The binder, an antibody Fv, covers a largely helical surface of a winged helix-turn-helix transcriptional regulator from Thermoplasmata. One helix presents a histidine and two arginines, and the footprint extends from it onto a second helix and neighboring strands and loops.

Target sequence: MKEDNFVEKLQEEIEVMERHLKMLTIIRKEGPIGIIKLSEITGFPAHKVRYSLRILESSGLIRPSVNGAVVTEKTEEFINQFRNILNKLVERLQNLEKSLLPR

Starting design: VH: QVQLVQSGAEVKKPGASVKVSCKGSGYNFAENIIHWVRQAPGQRLEWIGEIEILDGEKKYNQKFKGRVTLTVDISASTAYMELSSLRSEDTAVYYCARDFLFITGEIWGQGTLVTVSS VL: DVVMTQSPLSLPVTPGEPASISCRSSQSLRVISGNSFLNWYLQKPGQSPQLLIYGVSNRYSGVPDRFSGSGSGTDFTLKISRVEAEDVGVYYCMQDFQSPYTFGQGTKVEIK

Folding the sequences together gives this model.
Amino acid sequence: MKEDNFVEKLQEEIEVMERHLKMLTIIRKEGPIGIIKLSEITGFPAHKVRYSLRILESSGLIRPSVNGAVVTEKTEEFINQFRNILNKLVERLQNLEKSLLPR
Amino acid sequence: QVQLVQSGAEVKKPGASVKVSCKGSGYNFAENIIHWVRQAPGQRLEWIGEIEILDGEKKYNQKFKGRVTLTVDISASTAYMELSSLRSEDTAVYYCARDFLFITGEIWGQGTLVTVSS
Amino acid sequence: DVVMTQSPLSLPVTPGEPASISCRSSQSLRVISGNSFLNWYLQKPGQSPQLLIYGVSNRYSGVPDRFSGSGSGTDFTLKISRVEAEDVGVYYCMQDFQSPYTFGQGTKVEIK
Repeated sequence: MKEDNFVEKLQEEIEVMERHLKMLTIIRKEGPIGIIKLSEITGFPAHKVRYSLRILESSGLIRPSVNGAVVTEKTEEFINQFRNILNKLVERLQNLEKSLLPR
Repeated sequence: QVQLVQSGAEVKKPGASVKVSCKGSGYNFAENIIHWVRQAPGQRLEWIGEIEILDGEKKYNQKFKGRVTLTVDISASTAYMELSSLRSEDTAVYYCARDFLFITGEIWGQGTLVTVSS
Repeated sequence: DVVMTQSPLSLPVTPGEPASISCRSSQSLRVISGNSFLNWYLQKPGQSPQLLIYGVSNRYSGVPDRFSGSGSGTDFTLKISRVEAEDVGVYYCMQDFQSPYTFGQGTKVEIK
């Protein structure tokens, strides 16, 4: 059953994103790499690994190869851009937290 | 190089069961999902279900719930589909297909004709 | 279930000319990343289906570049830029977005 607390939904979205990024960083380091090895390294079941690979491919960050998943040239640019976005989001969340507190 | 080889054609009576095998070669069998798909004469392809070999997880098309069983023998690199309580409308060619990474139905078996007649 | 609807169901073609096949889904196949979960298969006469395109637009290994896929959401297209005699058969779109995975009715492409 789907719970509609907007904070819990945000937490779930962050967890999924963390899994995708964990897959991406491992493929970047260890690629070409397949499902069995990714599942062993991450501890995620194979179906979650496959889903993350599908999302990463649809974003242009990985490709299939005969020996497993590999990153594309887009991956380095993505990581840099994402780090910049994360830095800005952390600042925004800190400001939001301050605005919620009495002072 | 990568192949899926299925068992031969079968003729069955209504009420019987059939078990179709699908043997993989040329790849690491455990890294795959095996899908089962059928095609009745003159009809579209119909997905029956899948088995995630590494996890043992299975998904079934609800249409076949209770009648289909998907299994694997990892040591023999073989997947099986068993369909029970056969009816004449189950007459079809049954295919297995594998995923590669996230690519669904990347390689298909040659098909197995199952004929159900009284 | 997601219903997949192909058009046309029969497509006679002259070799060397382009062909286009439409596939429409009853609900969006689009994920947050913007891509859609839609594949194309060709079943040549007397053969098993073979993969042409996965993920809307990615040609599978060994598939000639005269085949291209496009679309998003609910509307998808397979194009053959110059039909060859070996392209005859039935083309199926298939969604792998939501269980049960479902196929279109098929589009029979034949020379004439």

Numbering is sequential along each chain. Binder residues carry H: for the heavy chain or L: for the light chain, and target residues have no prefix. All structures are computed models, and the effects on binding are estimates that no experiment has tested. Each step makes one mutation in the working design, the best variant up to that point.

Step 1 is H:Leu101Lys, in CDR-H3. The leucine rests against Ile35, Pro64 and Gly68, and its backbone forms a hydrogen bond with Arg50. Following the mutation, the complex is predicted to be less stable, so the leucine stays. The variant cannot be placed reliably on the target, but a charged amine is probably a poor match for this nonpolar patch.

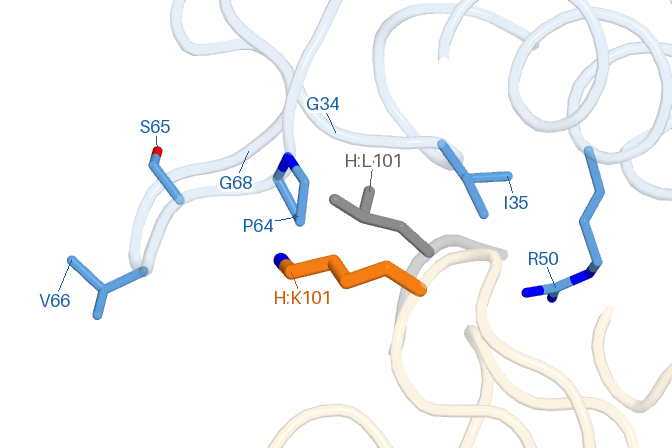
H:Leu101Lys near target Ile35, Arg50, Pro64 and Gly68, with the old side chain in gray, the new one in orange and the target residues in blue. The close-ups each come from a single predicted structure, whose polar contacts are dashed; a bond that most other predictions lack is treated as absent in the text.

Step 2, L:Phe37Tyr, adds a hydroxyl to a CDR-L1 ring that lies against Tyr51 and Arg54. Of the two, the working design is the better predicted binder and is retained. The position of the tyrosine is uncertain. One possibility is that a hydroxyl at the tip of the ring loses contact with water without finding a partner.

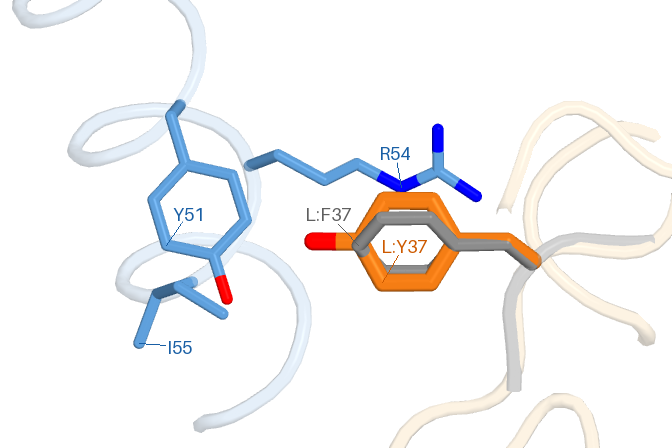
L:Phe37Tyr, superimposed on the working design's pose, with target Tyr51, Arg54 and Ile55.

Step 3 is H:Asn32Ser, at a CDR-H1 position that only grazes Arg50. The mutation strengthens predicted binding and is carried forward. Serine is just as marginal a contact, but H:Glu52 now meets His47 and the H:Phe100 backbone hydrogen-bonds to Arg50, while L:Phe37 loses Tyr51. The benefit seems indirect, with a smaller residue perhaps letting the nearby loops settle differently.

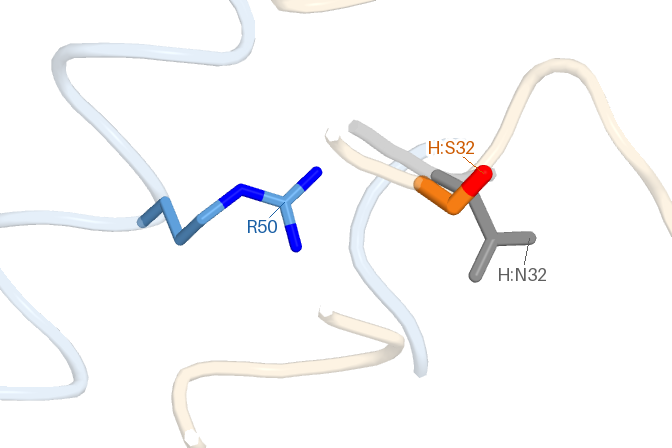
H:Asn32Ser beside target Arg50.

Step 4, L:Phe37Arg, replaces the ring that still packs against Arg54. The modeled complex becomes much less stable, and the mutation is dropped. No dependable geometry emerges, although trading an aromatic face for a positive charge next to Arg54 is likely to be repulsive.

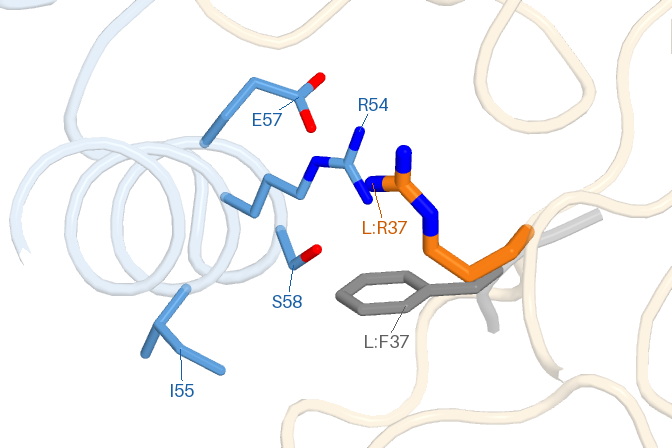
L:Phe37Arg with target Arg54, Ile55, Glu57 and Ser58.

Step 5, H:Ser32Thr, adds a methyl group to the serine at the edge of contact with Arg50. The working design is by far the better predicted binder, so serine remains. The variant has no well-defined binding mode, and direct contacts do not explain so large an effect. Branching close to the backbone may disturb CDR-H1.

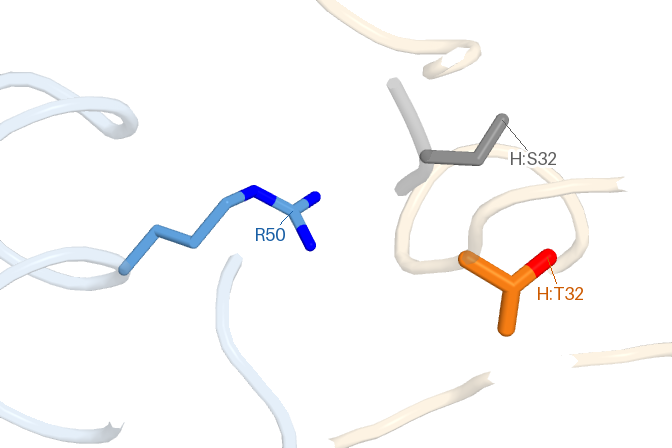
H:Ser32Thr beside target Arg50.

Step 6, H:Leu101Phe, puts an aromatic ring where leucine meets Ile35, Pro64 and Gly68. It greatly weakens predicted binding and is not kept. The ring's contacts cannot be assigned with confidence. Since both residues are hydrophobic, the patch appears to select for size and shape as well.

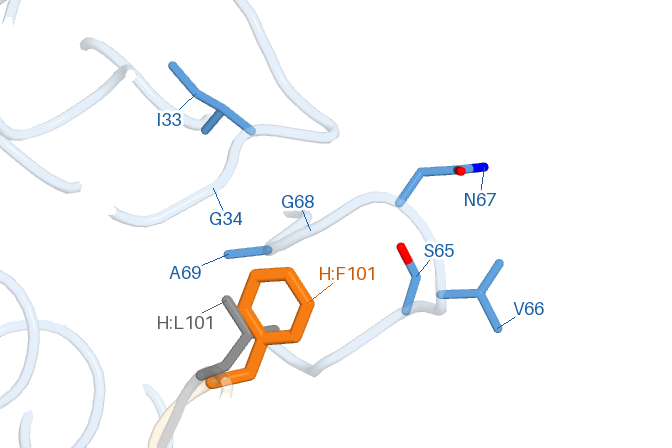
H:Leu101Phe, superimposed on the working design's pose, with target Ile33, Gly34 and Ser65 through Ala69.

Step 7 is H:Asp55Val, in CDR-H2. The aspartate touches Pro45 and hydrogen-bonds to the backbone of Ala46 and His47, as well as to the His47 side chain. With valine, the complex is predicted to be far less stable, and aspartate is retained. The variant's placement is unresolved. A carboxylate suits the exposed backbone amides at the start of a helix, and valine presumably forfeits this capping interaction.

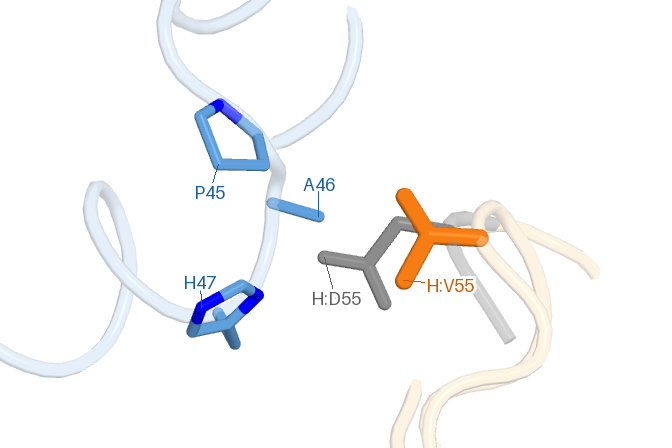
H:Asp55Val, superimposed on the working design's pose, with target Pro45, Ala46 and His47.

Step 8, L:Tyr54Leu, alters a framework residue in only glancing contact with Glu57 and Pro64. The prediction favors the working design by a wide margin, and tyrosine stays. The variant yields no trustworthy model of the interface, and such light contacts do not account for the loss. The ring may instead support the neighboring binding loops.

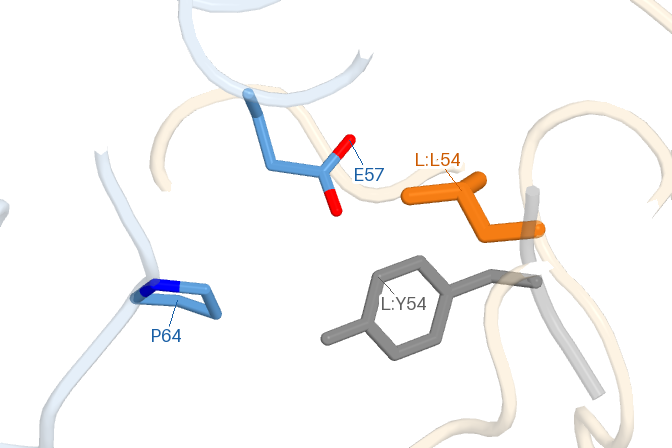
L:Tyr54Leu with target Glu57 and Pro64.

Step 9 is H:Glu52Met, in CDR-H2, where glutamate lies against Ala46 and His47 and forms a salt bridge with Arg50. The mutation sharply weakens computed binding and is discarded. Where the methionine would sit is unclear. It has similar reach but no charge, which points to the missing salt bridge as the cause.

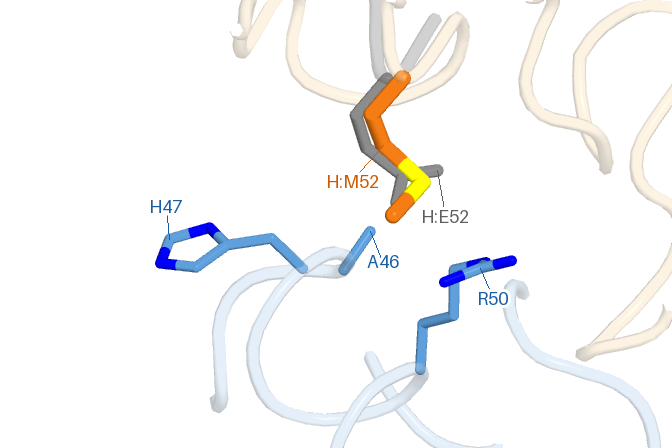
H:Glu52Met with target Ala46, His47 and Arg50.

Step 10, H:Leu101Glu, substitutes an acid for the leucine that covers Ile35, Pro64 and Gly68 and binds Arg50 through its backbone. The resulting complex is predicted to be much less stable, so leucine again stays. The model leaves the new contacts undetermined. Even with Arg50 nearby, removing water from a carboxylate on this nonpolar surface is probably too costly.

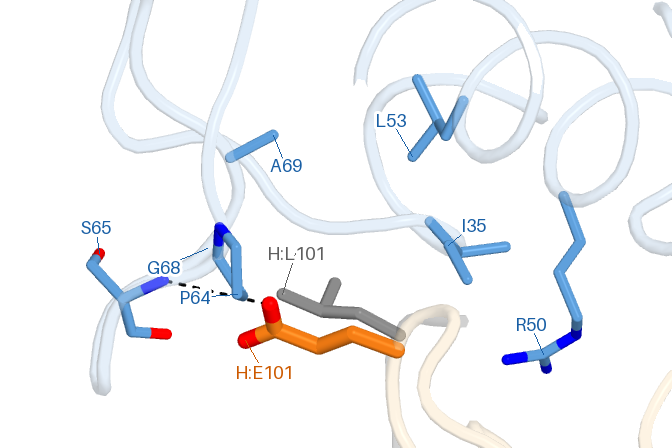
H:Leu101Glu with target Ile35, Arg50, Leu53, Pro64 and Gly68.

Step 11, H:Glu57Tyr, changes a CDR-H2 residue that leans on His47. Here the better predicted binder is the variant, which becomes the working design. Tyrosine keeps the His47 contact, H:Asp55 gains packing against the same histidine, and H:Phe102 extends its contacts to Ile62 and Arg63. An uncharged side chain may offer His47 a better packing surface while easing the crowding of negative charge around H:Glu52 and H:Asp55.

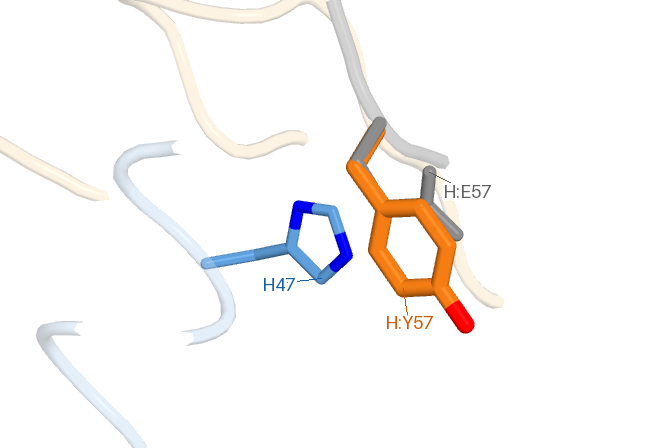
H:Glu57Tyr beside target His47.

Step 12, H:Ile33Ala, shortens a CDR-H1 side chain in contact with Arg50. It strengthens predicted binding and is adopted. Alanine still reaches Arg50, and elsewhere L:Ser33 gains hydrogen bonds to Ser59 while H:Glu31 loses its packing against Ile35. Less bulk plausibly leaves Arg50 more room among its polar partners and allows the Fv to shift a little.

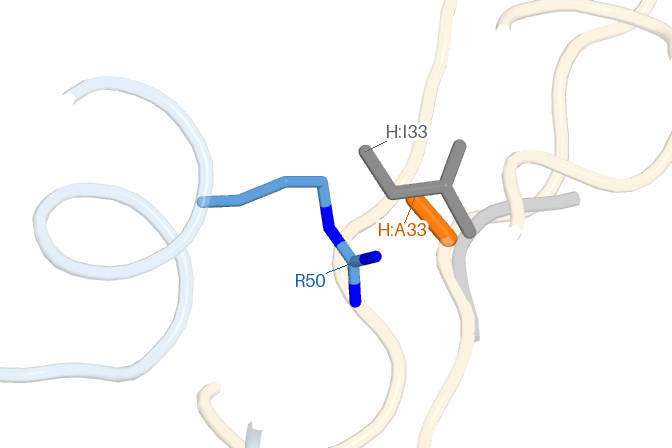
H:Ile33Ala beside target Arg50.

Step 13, H:Tyr57Leu, exchanges the ring against His47 for an aliphatic group. The modeled complex is about equally stable, and the working design keeps tyrosine. Leucine also packs against His47. This suggests that the earlier gain here comes from removing the charge or adding nonpolar surface, with no need for an aromatic ring.

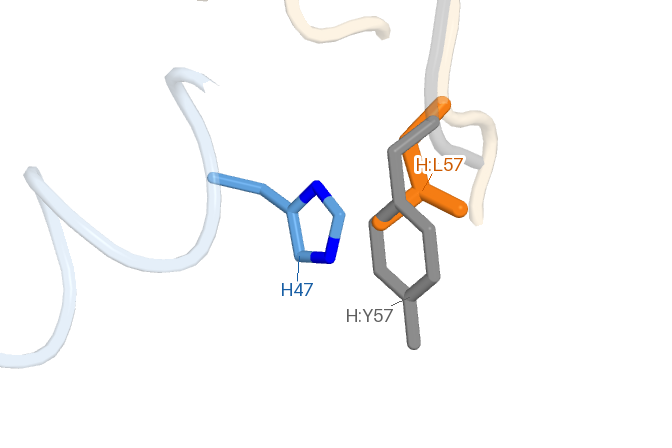
H:Tyr57Leu beside target His47.

Step 14, H:Glu52Leu, replaces the glutamate that contacts Ala46 and His47 and pairs with Arg50. The working design is predicted to bind far better and is retained. Leucine preserves both packing contacts but cannot form the salt bridge. Arg50 pairs with H:Glu50 instead and loses its contact with H:Ala33 and its hydrogen bond to the H:Glu31 backbone, while H:Asp55 leaves Pro45. Neither the substitute bridge nor added light-chain contacts with Ser58 and Ser59 compensate, so H:Glu52 probably helps to position Arg50 as well as to balance its charge.

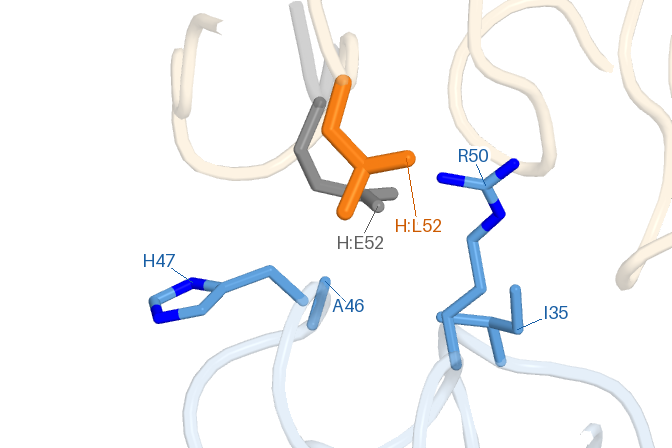
H:Glu52Leu with target Ile35, Ala46, His47 and Arg50.

Step 15 is L:Ser33Asn, in CDR-L1, where serine hydrogen-bonds to Ser59 through both backbone and side chain. The mutation leaves predicted binding essentially unchanged and is not adopted. Asparagine makes no consistent contact with the target, which implies that these bonds contribute little, perhaps because water readily replaces them.

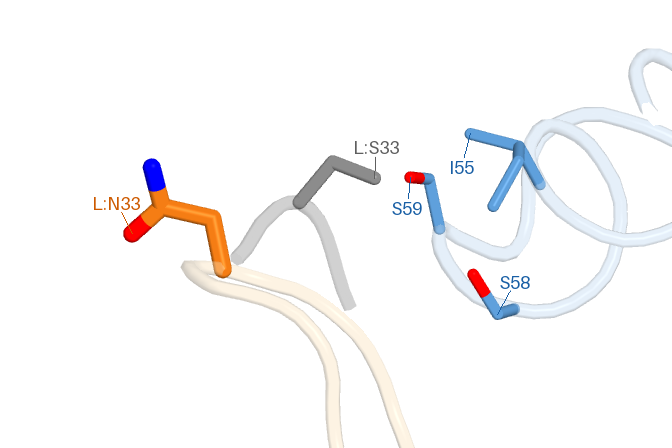
L:Ser33Asn with target Ile55, Ser58 and Ser59.

Step 16, L:Phe37Trp, enlarges the ring that now touches Arg54 and Ser58. Following the mutation, the complex is predicted to be about as stable as before, and phenylalanine stays. Tryptophan spans Tyr51, Arg54 and Ile55 and hydrogen-bonds to Ser58, but H:Phe102 loses Ile62 and Arg63. The site appears to have room for a larger ring, with the local gains possibly offset by the losses in CDR-H3.

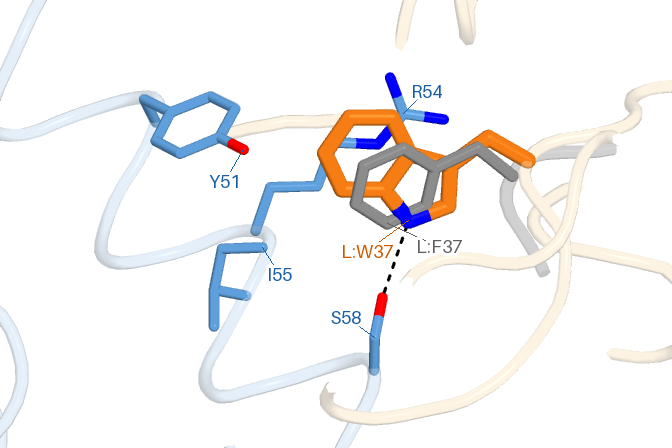
L:Phe37Trp with target Tyr51, Arg54, Ile55 and Ser58.

The best design of the series is the one reached at step 12, which carries H:Asn32Ser, H:Ile33Ala and H:Glu57Tyr. It is predicted to bind far better than the starting design, and its interface is modeled with confidence.

Final design: VH: QVQLVQSGAEVKKPGASVKVSCKGSGYNFAESAIHWVRQAPGQRLEWIGEIEILDGYKKYNQKFKGRVTLTVDISASTAYMELSSLRSEDTAVYYCARDFLFITGEIWGQGTLVTVSS VL: DVVMTQSPLSLPVTPGEPASISCRSSQSLRVISGNSFLNWYLQKPGQSPQLLIYGVSNRYSGVPDRFSGSGSGTDFTLKISRVEAEDVGVYYCMQDFQSPYTFGQGTKVEIK

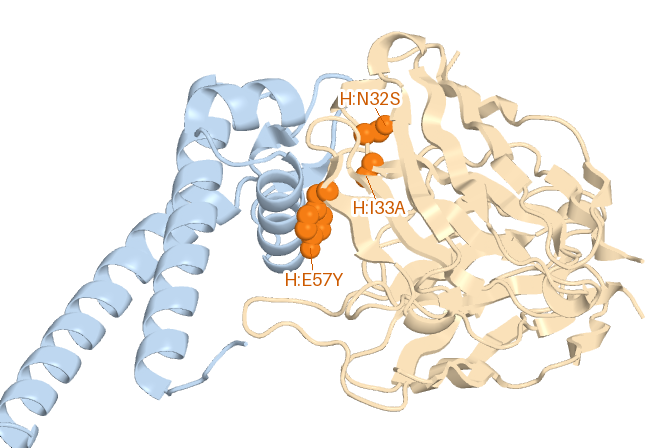
The final complex, with the target in pale blue, the binder in pale orange and the side chains that differ from the starting design as orange spheres.

Overall, the predictions favor a binder that places acids precisely along the target's basic helix. H:Glu52 pairs with Arg50, and H:Asp55 binds the start of the helix at Ala46 and His47. The nonpolar replacements tried at these two positions carry large predicted penalties. Next to them, the patch around Pro64 and Gly68 prefers leucine at H:101 over either charge or a phenyl ring. The final model also has salt bridges from H:Asp99 to Arg50 and from L:Asp96 to Arg54, hydrogen bonds from H:Glu31 to the backbone of Ile35 and Ile36, and H:Phe102 lying across helix and strand, although no step tests these residues.

Around this core, the predictions favor small residues near Arg50, namely serine at H:32 and alanine at H:33, and an uncharged tyrosine or leucine at H:57 against His47. Phenylalanine or tryptophan suits L:37 against Arg54, whereas the hydrogen bonds from L:33 appear dispensable. The predictions argue against threonine at H:32, tyrosine or arginine at L:37, and leucine in place of the framework residue L:Tyr54.